Interviewer: The target is an anti-sigma factor antagonist from Streptomyces, with this sequence: MIPLPHSPFTLTVEAGPGTVRLHLVGDLDYDTSDELAQHADQCLDTHPDLQDLRLDCTGLRFCDSTGISTLLMIHRKATARNVRLHLDSSPPFLERVLNTTGIRQLFSPAHTSQERDEQASPRDDTL

The starting minibinder is: HSSRNLSEKHRRLIDERIDELYLDFKGDLAHLKKKGGKKYSLSKEEFREMLEDFIEENAEELDPPEAIFKFFRELQKKILNQN

In silico complex, binder last:
């Protein structure tokens, strides 16, 4: 009896009007990143009127560099379809890496300089 | 030795972020070790040198964040293949 392929990573899909939410639970790493990429492709393909793809990271326990590379790939595919990719409830370890490499902005709507940059600090973007 | 061939934007990002990038690398190693992977160790200086060489050879045309994550992915694959 072969166990279910519910390795340390599980995806749950919640679809609504113009929005799909993927609930990520477990480790996003070299073993599991292709699974996320496949499911994201399916969501983009089966919902041609999608406007927002939301990755709920509440249950995300770990994300290595392969996982982040996969998030970048998903962002590119979503952008090609005019879908915004969001990282909801992203944990501090993930926020640190995204900010360190300057890619945090890719995973939210294009930042509006009139709202975030000018209110939070004079003009300095996040380093 | 060939770090002098990096573009200015790649060099600047590496110079500014190397401490954090090295911490991220060590976190990747700790995870691989927990999954039964082989012990693998680099000093920060060795890590930086490998990163710079990788970008020069494989990723000069990529923006610096993309080049860095491609390096991490390839390095992780190399470590796993030695198991």
């Amino acid at each position: 009896m072969i166990p279910l392929p519910h390795s340390p990573f599980t995806l749950t899909v919640e679809a609504g009007p113009g929005t799909v939410r993927l609930h990520l639970v477990g480790d996003l790493d070299y073993d599991t990143s292709d699974e996320l990429a496949q499911h994201a492709d399916q969501c983009l393909d089966t919902h041609p009127d999608l406007q927002d793809l939301r990755l709920d990271c509440t249950g995300l326990r770990f994300c290595d560099s392969t996982g982040i590379s996969t998030l970048l790939m998903i962002h590119r595919k979503a952008t090609a379809r005019n879908v915004r990719l969001h990282l909801d409830s992203s944990p501090p370890f993930l926020e640190r890496v995204l900010n360190t490499t300057g890619i945090r902005q890719l995973f939210s709507p294009a930042h509006t300089s009139q709202e975030r940059d000018e209110q939070a600090s004079p003009r300095d973007d996040t380093l | 030795h060939s770090s002098r061939n990096l573009s200015e934007k790649h060099r600047r990002l590496i110079d500014e972020r190397i401490d954090e990038l090295y911490l991220d690398f060590k976190g990747d190693l700790a995870h691989l070790k927990k999954k039964g992977g082989k012990k693998y160790s680099l000093s920060k200086e060795e890590f930086r040198e490998m990163l710079e060489d990788f970008i020069e050879e494989n990723a000069e045309e990529l923006d610096p964040p993309e080049a860095i994550f491609k390096f991490f992915r390839e390095l992780q694959k190399k470590i796993l293949n030695q198991n």

Designer: All structures and binding effects here are computed predictions, not laboratory measurements.

Interviewer: Tell me whether K to V at binder position 35 affects binding.

Designer: It seems to: predicted binding weakens, so the start remains the baseline. The position lies in helix 1, but neither design has a reliable placement on the target, so contacts can't explain the loss.

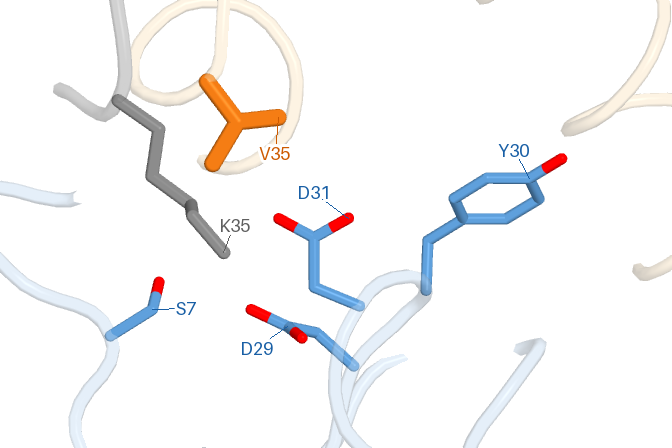
K to V at position 35, with the old side chain gray, the new one orange, and target D29, Y30 and D31 blue. Here and below, any dashes link polar atoms that lie close in one sampled model; the text counts only contacts that most of the models share.

Interviewer: Rate this set as positive, negative or null for affinity: L to W at position 13, G to K at 27, G to Y at 36 and R to E at 73.

Designer: Positive, by prediction, and this mutant becomes the baseline. The binder now has a defined placement. In helix 1, W13 rests against target T101, and Y36 touches and hydrogen-bonds to target D31. In helix 3, E73 hydrogen-bonds to target S69. Binder K27 sits near the similarly charged target R96, so not every change need be helpful, and none can take sole credit.

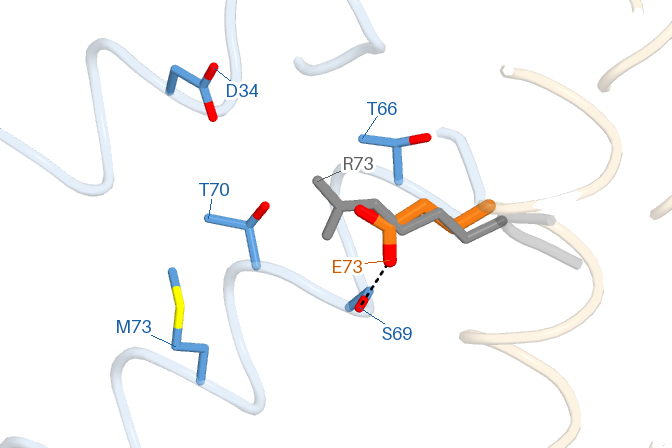
R to E at position 73, with target T66, S69 and T70.

Interviewer: I need a binder at least as good as that baseline. Does K to Y at position 27, with P to H at 65, Q to R at 76 and L to I at 80, clear the bar?

Designer: No, it is predicted to fall far short. In the baseline's helix 3, P65 meets target T101, Q76 hydrogen-bonds to target D64 and T66, and L80 lies against target Y30. The mutant has no dependable placement. Disturbing that face of the helix may be why.

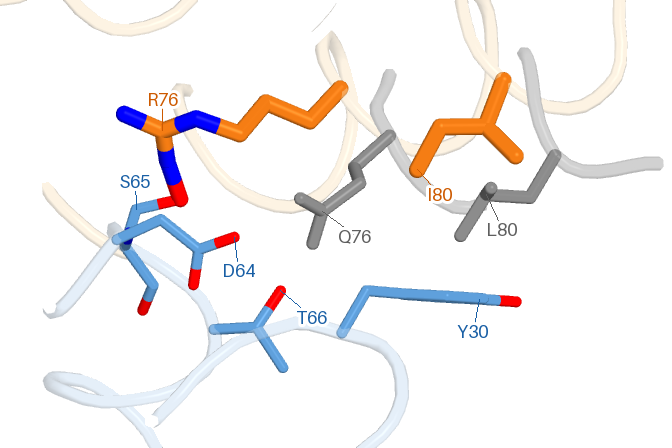
Q to R at position 76 and L to I at 80, with target Y30, D64 and T66.

Interviewer: What's the likely effect of D to N at position 28, Y to I at 36, G to R at 37 and F to W at 69?

Designer: A predicted loss in binding, with the placement uncertain. Baseline D28 hydrogen-bonds to target S65, Y36 to target D31, and F69 nestles among target residues including I68, V97 and I103. Binder G37, in a loop, has no stable contact. Tryptophan may crowd the phenylalanine's site, and isoleucine can't supply tyrosine's hydrogen bond, but the effects aren't separable.

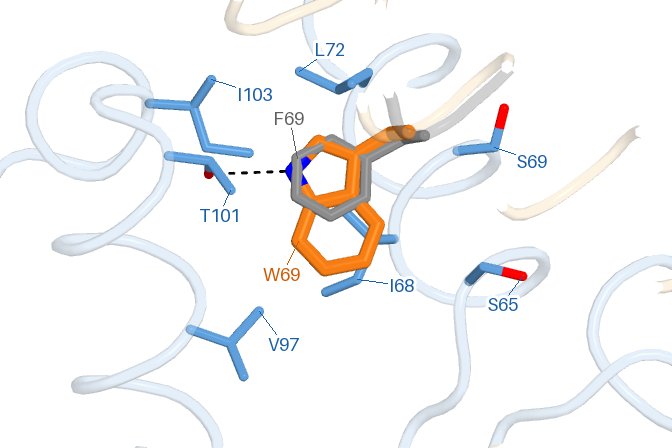
F to W at position 69, with target I68, L72, V97 and I103.

Interviewer: Does D to H at position 28 reduce affinity?

Designer: Yes, predicted affinity decreases. The aspartate lies against target D64 and hydrogen-bonds to both the backbone and side chain of target S65. With histidine, the binder can't be placed reliably. I infer that a compact carboxylate fits those donors better than a ring does.

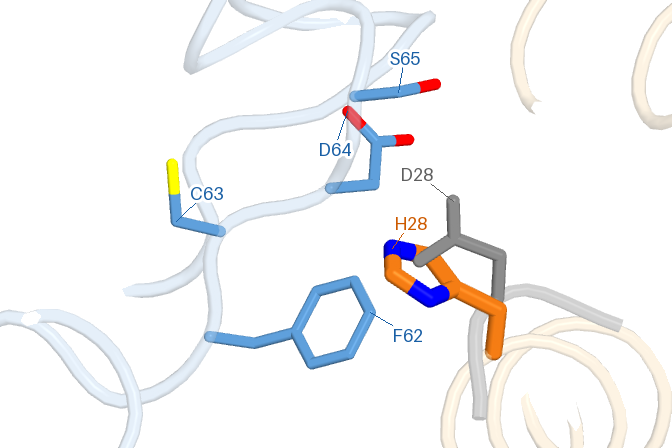
D to H at position 28, with target F62, D64 and S65.

Interviewer: How would binding shift with H to Y at position 31, E to S at 73, Q to F at 76 and N to V at 81?

Designer: It is expected to weaken. Binder residue 31 stays against target F62 but switches its hydrogen bond from target D29 to D27. Binder S73 and F76 only graze the target where their predecessors form hydrogen bonds, V81 gives up a faint touch on target Y30, and F69 loses contact with target S65. The missing helix 3 hydrogen bonds may contribute.

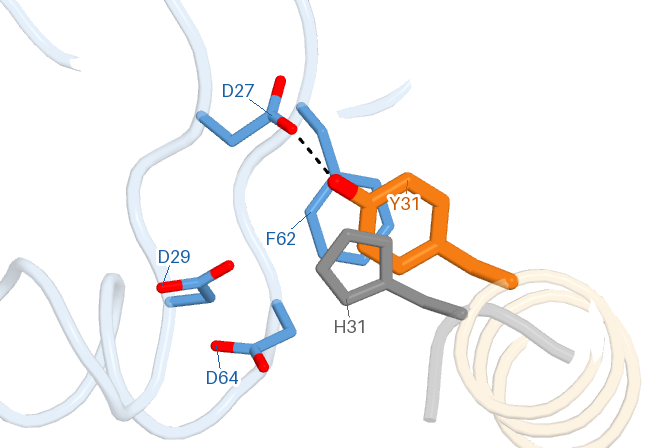
H to Y at position 31, with target D27, D29 and F62.

Interviewer: Tell me whether binding changes with E to S at position 20, H to M at 31, P to W at 65 and K to L at 77.

Designer: It seems to: modelled binding weakens sharply, and no clear arrangement emerges. Baseline E20 and H31 hydrogen-bond to target T100 and D29, while P65 and K77 lean on target T101 and Y30. Both contacting helices change at once, so I can't single out a cause.

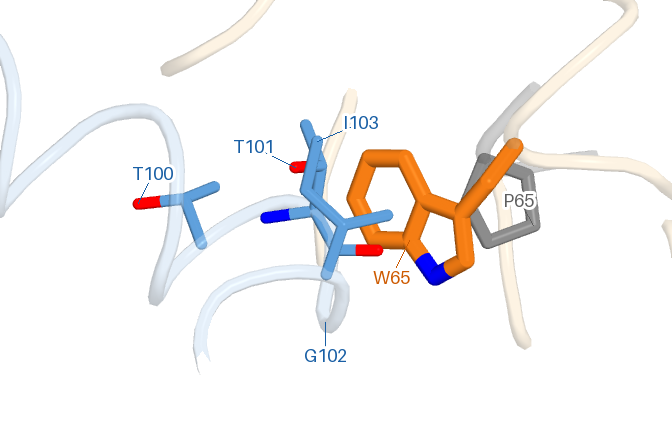
P to W at position 65, overlaid on the baseline's pose, with target T100, T101 and I103.

Interviewer: Rate F to S at position 69 as positive, negative or null.

Designer: Negative for predicted affinity, and the placement becomes uncertain. The phenylalanine reaches from helix 3 into a patch lined by target I68, V97, T101 and I103. Small, polar serine presumably leaves that largely hydrophobic surface uncovered.

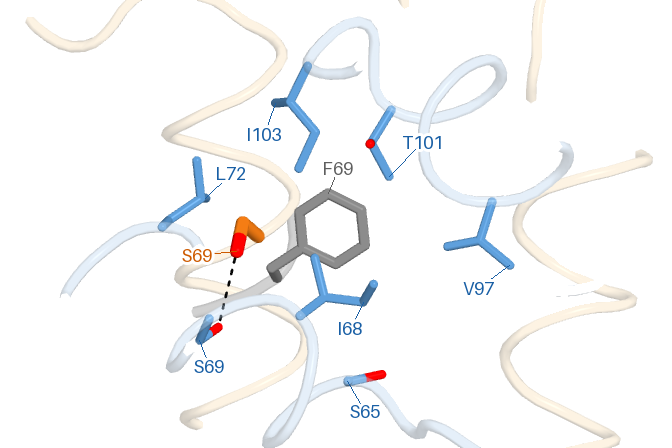
F to S at position 69, with target I68, V97, T101 and I103.

Interviewer: Does K to T at position 35 at least match the baseline?

Designer: No, its predicted binding falls short. The lysine forms a salt bridge with target D29, whereas threonine makes no lasting contact. It probably lacks the reach and charge for this acidic loop.

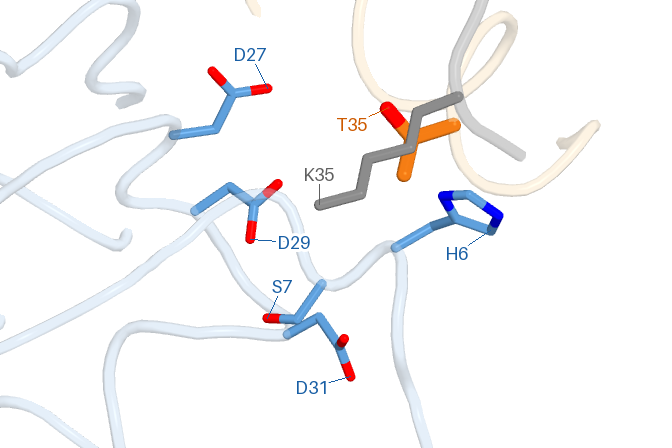
K to T at position 35, with target D27, D29 and D31.

Interviewer: What's the likely effect of K to A at position 35?

Designer: A loss in computed binding. Alanine can't form the bridge to target D29 either, and this mutant has no settled placement. Together with threonine, that suggests the long, positive side chain matters.

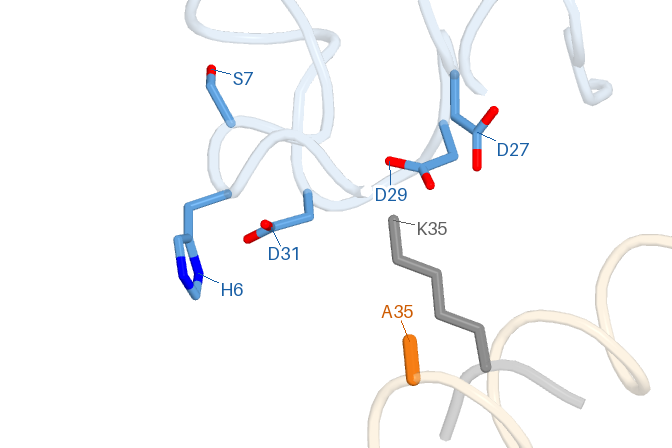
K to A at position 35, with target D27, D29 and D31.

Interviewer: Does affinity drop with D to V at position 28, H to R at 31, K to Y at 34 and Y to K at 36?

Designer: Yes, predicted affinity drops steeply, and the binder's position is unresolved. Baseline K34 has no regular partner, but D28, H31 and Y36 hydrogen-bond to target S65, D29 and D31. Adding positive charge near the acidic loop apparently can't replace that specific geometry.

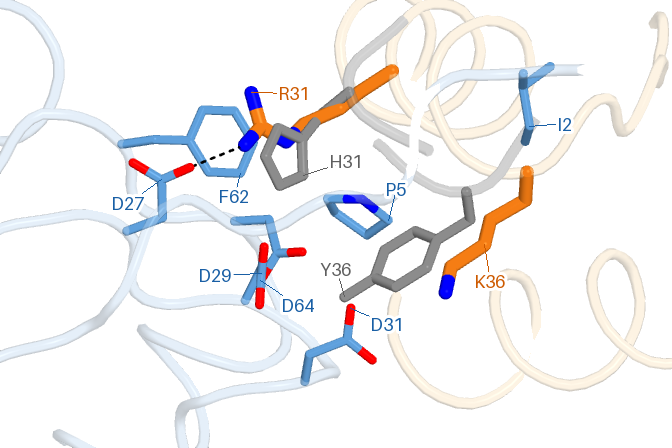
H to R at position 31 and Y to K at 36, with target D29, D31 and F62.

Interviewer: How would binding shift with D to I at position 24?

Designer: It is predicted to strengthen, and this mutant becomes the baseline. This helix 1 position trades a salt bridge with target R96 for nonpolar contact with target V97, while binder D28 stops resting against target D64. Covering the valine plausibly pays more than an ion pair that competes with water.

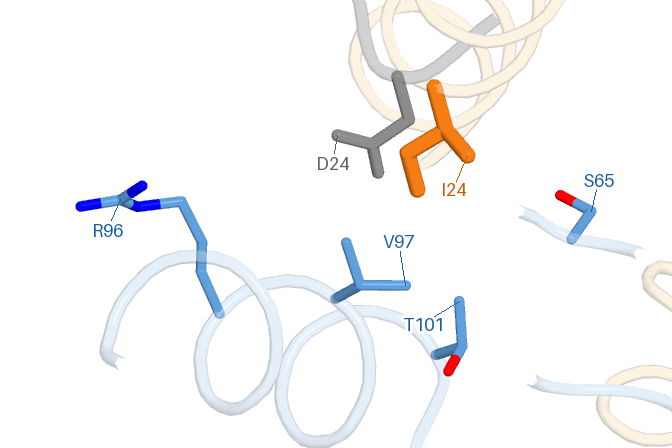
D to I at position 24, with target R96 and V97.

Interviewer: Tell me whether F to S at position 69 affects binding on this baseline.

Designer: It seems to: predicted binding weakens again. Of the ring's broad patch, which here includes target L72, serine keeps only target I103. Binder L21, I24 and P65 gain contacts around target T100 to G102, but D28 loses its bond to the backbone of target S65, and E66 parts from target L72. The ring may help seat both helices.

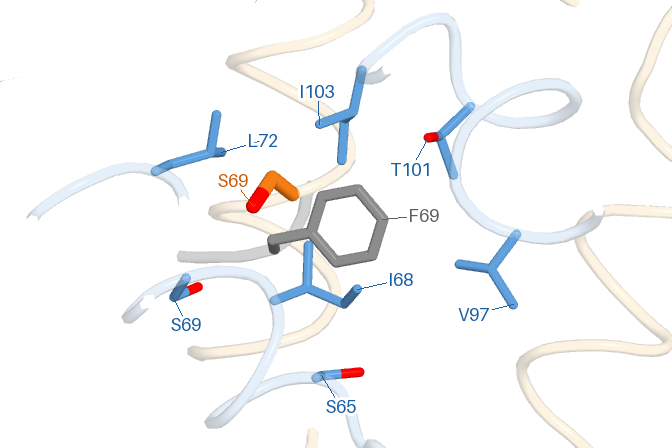
F to S at position 69, with target S65, L72, V97 and I103.

Interviewer: Is L to Q at position 80 positive, negative or null?

Designer: Negative, by prediction. Both side chains lie against target Y30, so the contacts alone don't explain it. Nonpolar leucine may suit the aromatic ring better than an amide does.

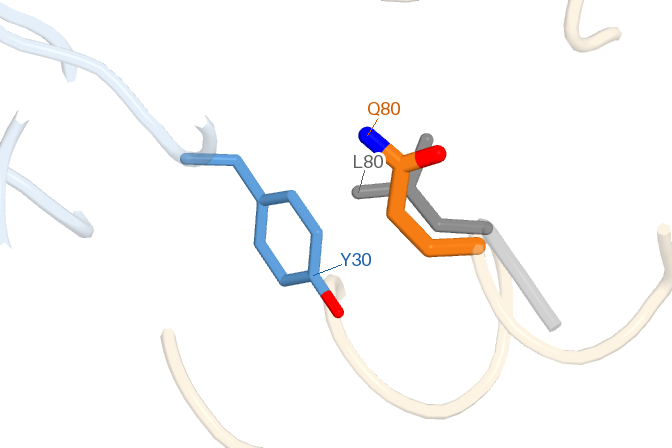
L to Q at position 80, with target Y30.

Interviewer: Is a mutant with I to F at position 68 at least as good as the baseline?

Designer: Yes, it is predicted to surpass it by far, and it becomes the baseline. The isoleucine, in helix 3, has no consistent target contact, and phenylalanine only brushes target S65. Elsewhere, binder W13 gains a hydrogen bond to the backbone of target T101 and Q76 meets target Y30, while E73 loses its close packing with target S69. So light a direct touch hardly explains the gain; perhaps the ring adjusts how the helices sit.

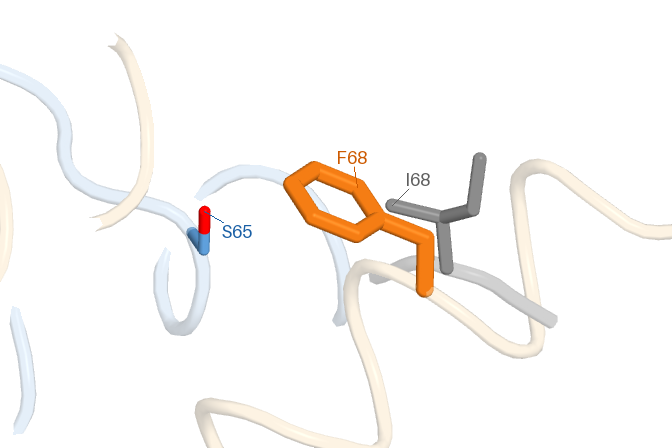
I to F at position 68, with target S65.

Interviewer: What's the likely effect of E to K at position 73?

Designer: No real change in predicted binding, so the baseline stays. Lysine keeps the contact with target T66 but loses the hydrogen bond to target S69. Neither that bond nor the negative charge appears essential beside these neutral residues.

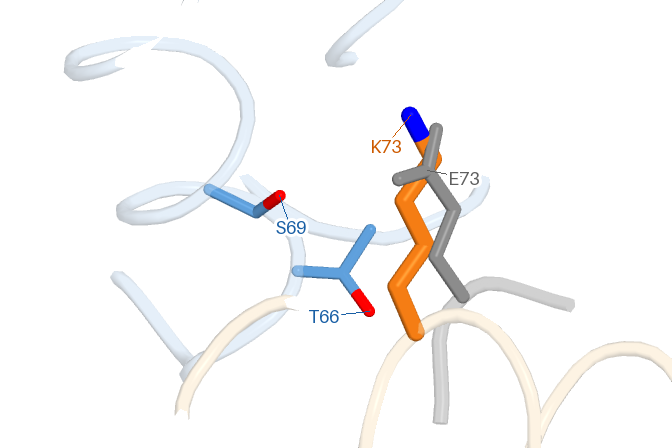
E to K at position 73, with target T66 and S69.

Interviewer: Does affinity fall with R to Y at position 17, E to H at 66, F to N at 72 and E to Y at 73?

Designer: No, predicted affinity holds about steady, and the baseline is unchanged. Binder residues 17 and 13 lose hydrogen bonds to the target backbone at T100 and T101, residue 66 loses its salt bridge with target R76, and Q76 leaves target Y30. In return, binder N72 hydrogen-bonds to target S65, and Y73 and K77 meet target Y30. The gains and losses may cancel.

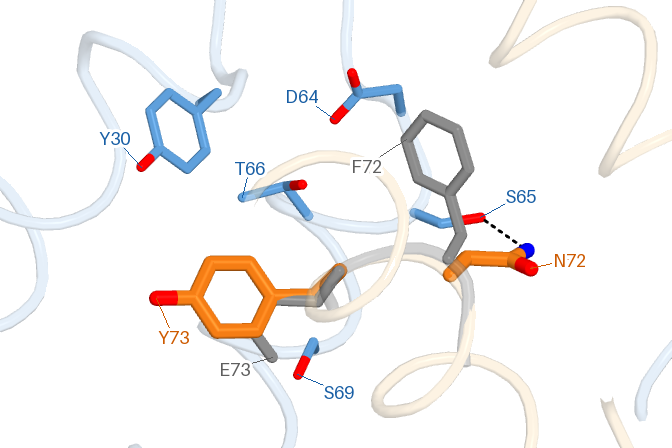
E to Y at position 73 and F to N at 72, with target Y30, S65 and T66.

Interviewer: Which design comes out best overall?

Designer: The one carrying L to W at position 13, D to I at 24, G to K at 27, G to Y at 36, I to F at 68 and R to E at 73. It has a confidently modelled interface and is predicted to bind far better than the start: HSSRNLSEKHRRWIDERIDELYLIFKKDLAHLKKKYGKKYSLSKEEFREMLEDFIEENAEELDPPEAFFKFFEELQKKILNQN

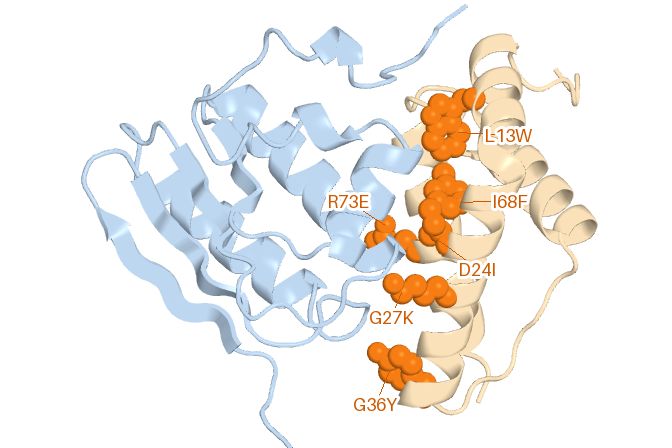
The whole complex, with the target pale blue, the binder pale orange, and side chains that differ from the start as orange spheres.

Interviewer: What does this target want from a binder?

Designer: The predictions favor a hydrophobic center with well-placed polar groups around it. Binder F69 covers the patch around target I68, L72, V97 and I103, with I24 against target V97 and L80 against target Y30. Phenylalanine is also favored at binder position 68, despite little direct contact.

Along helix 1, they favor aspartate at 28 to hydrogen-bond with target S65, and lysine at 35 to pair with target D29 and D31. Binder W13, H31 and Y36 offer rings that both pack and hydrogen-bond, though their support comes only from combined mutations. Position 73 tolerates either charge.

They argue against a small polar residue at binder position 69, an amide at 80, a return to aspartate at 24, histidine at 28, and short, uncharged side chains at 35.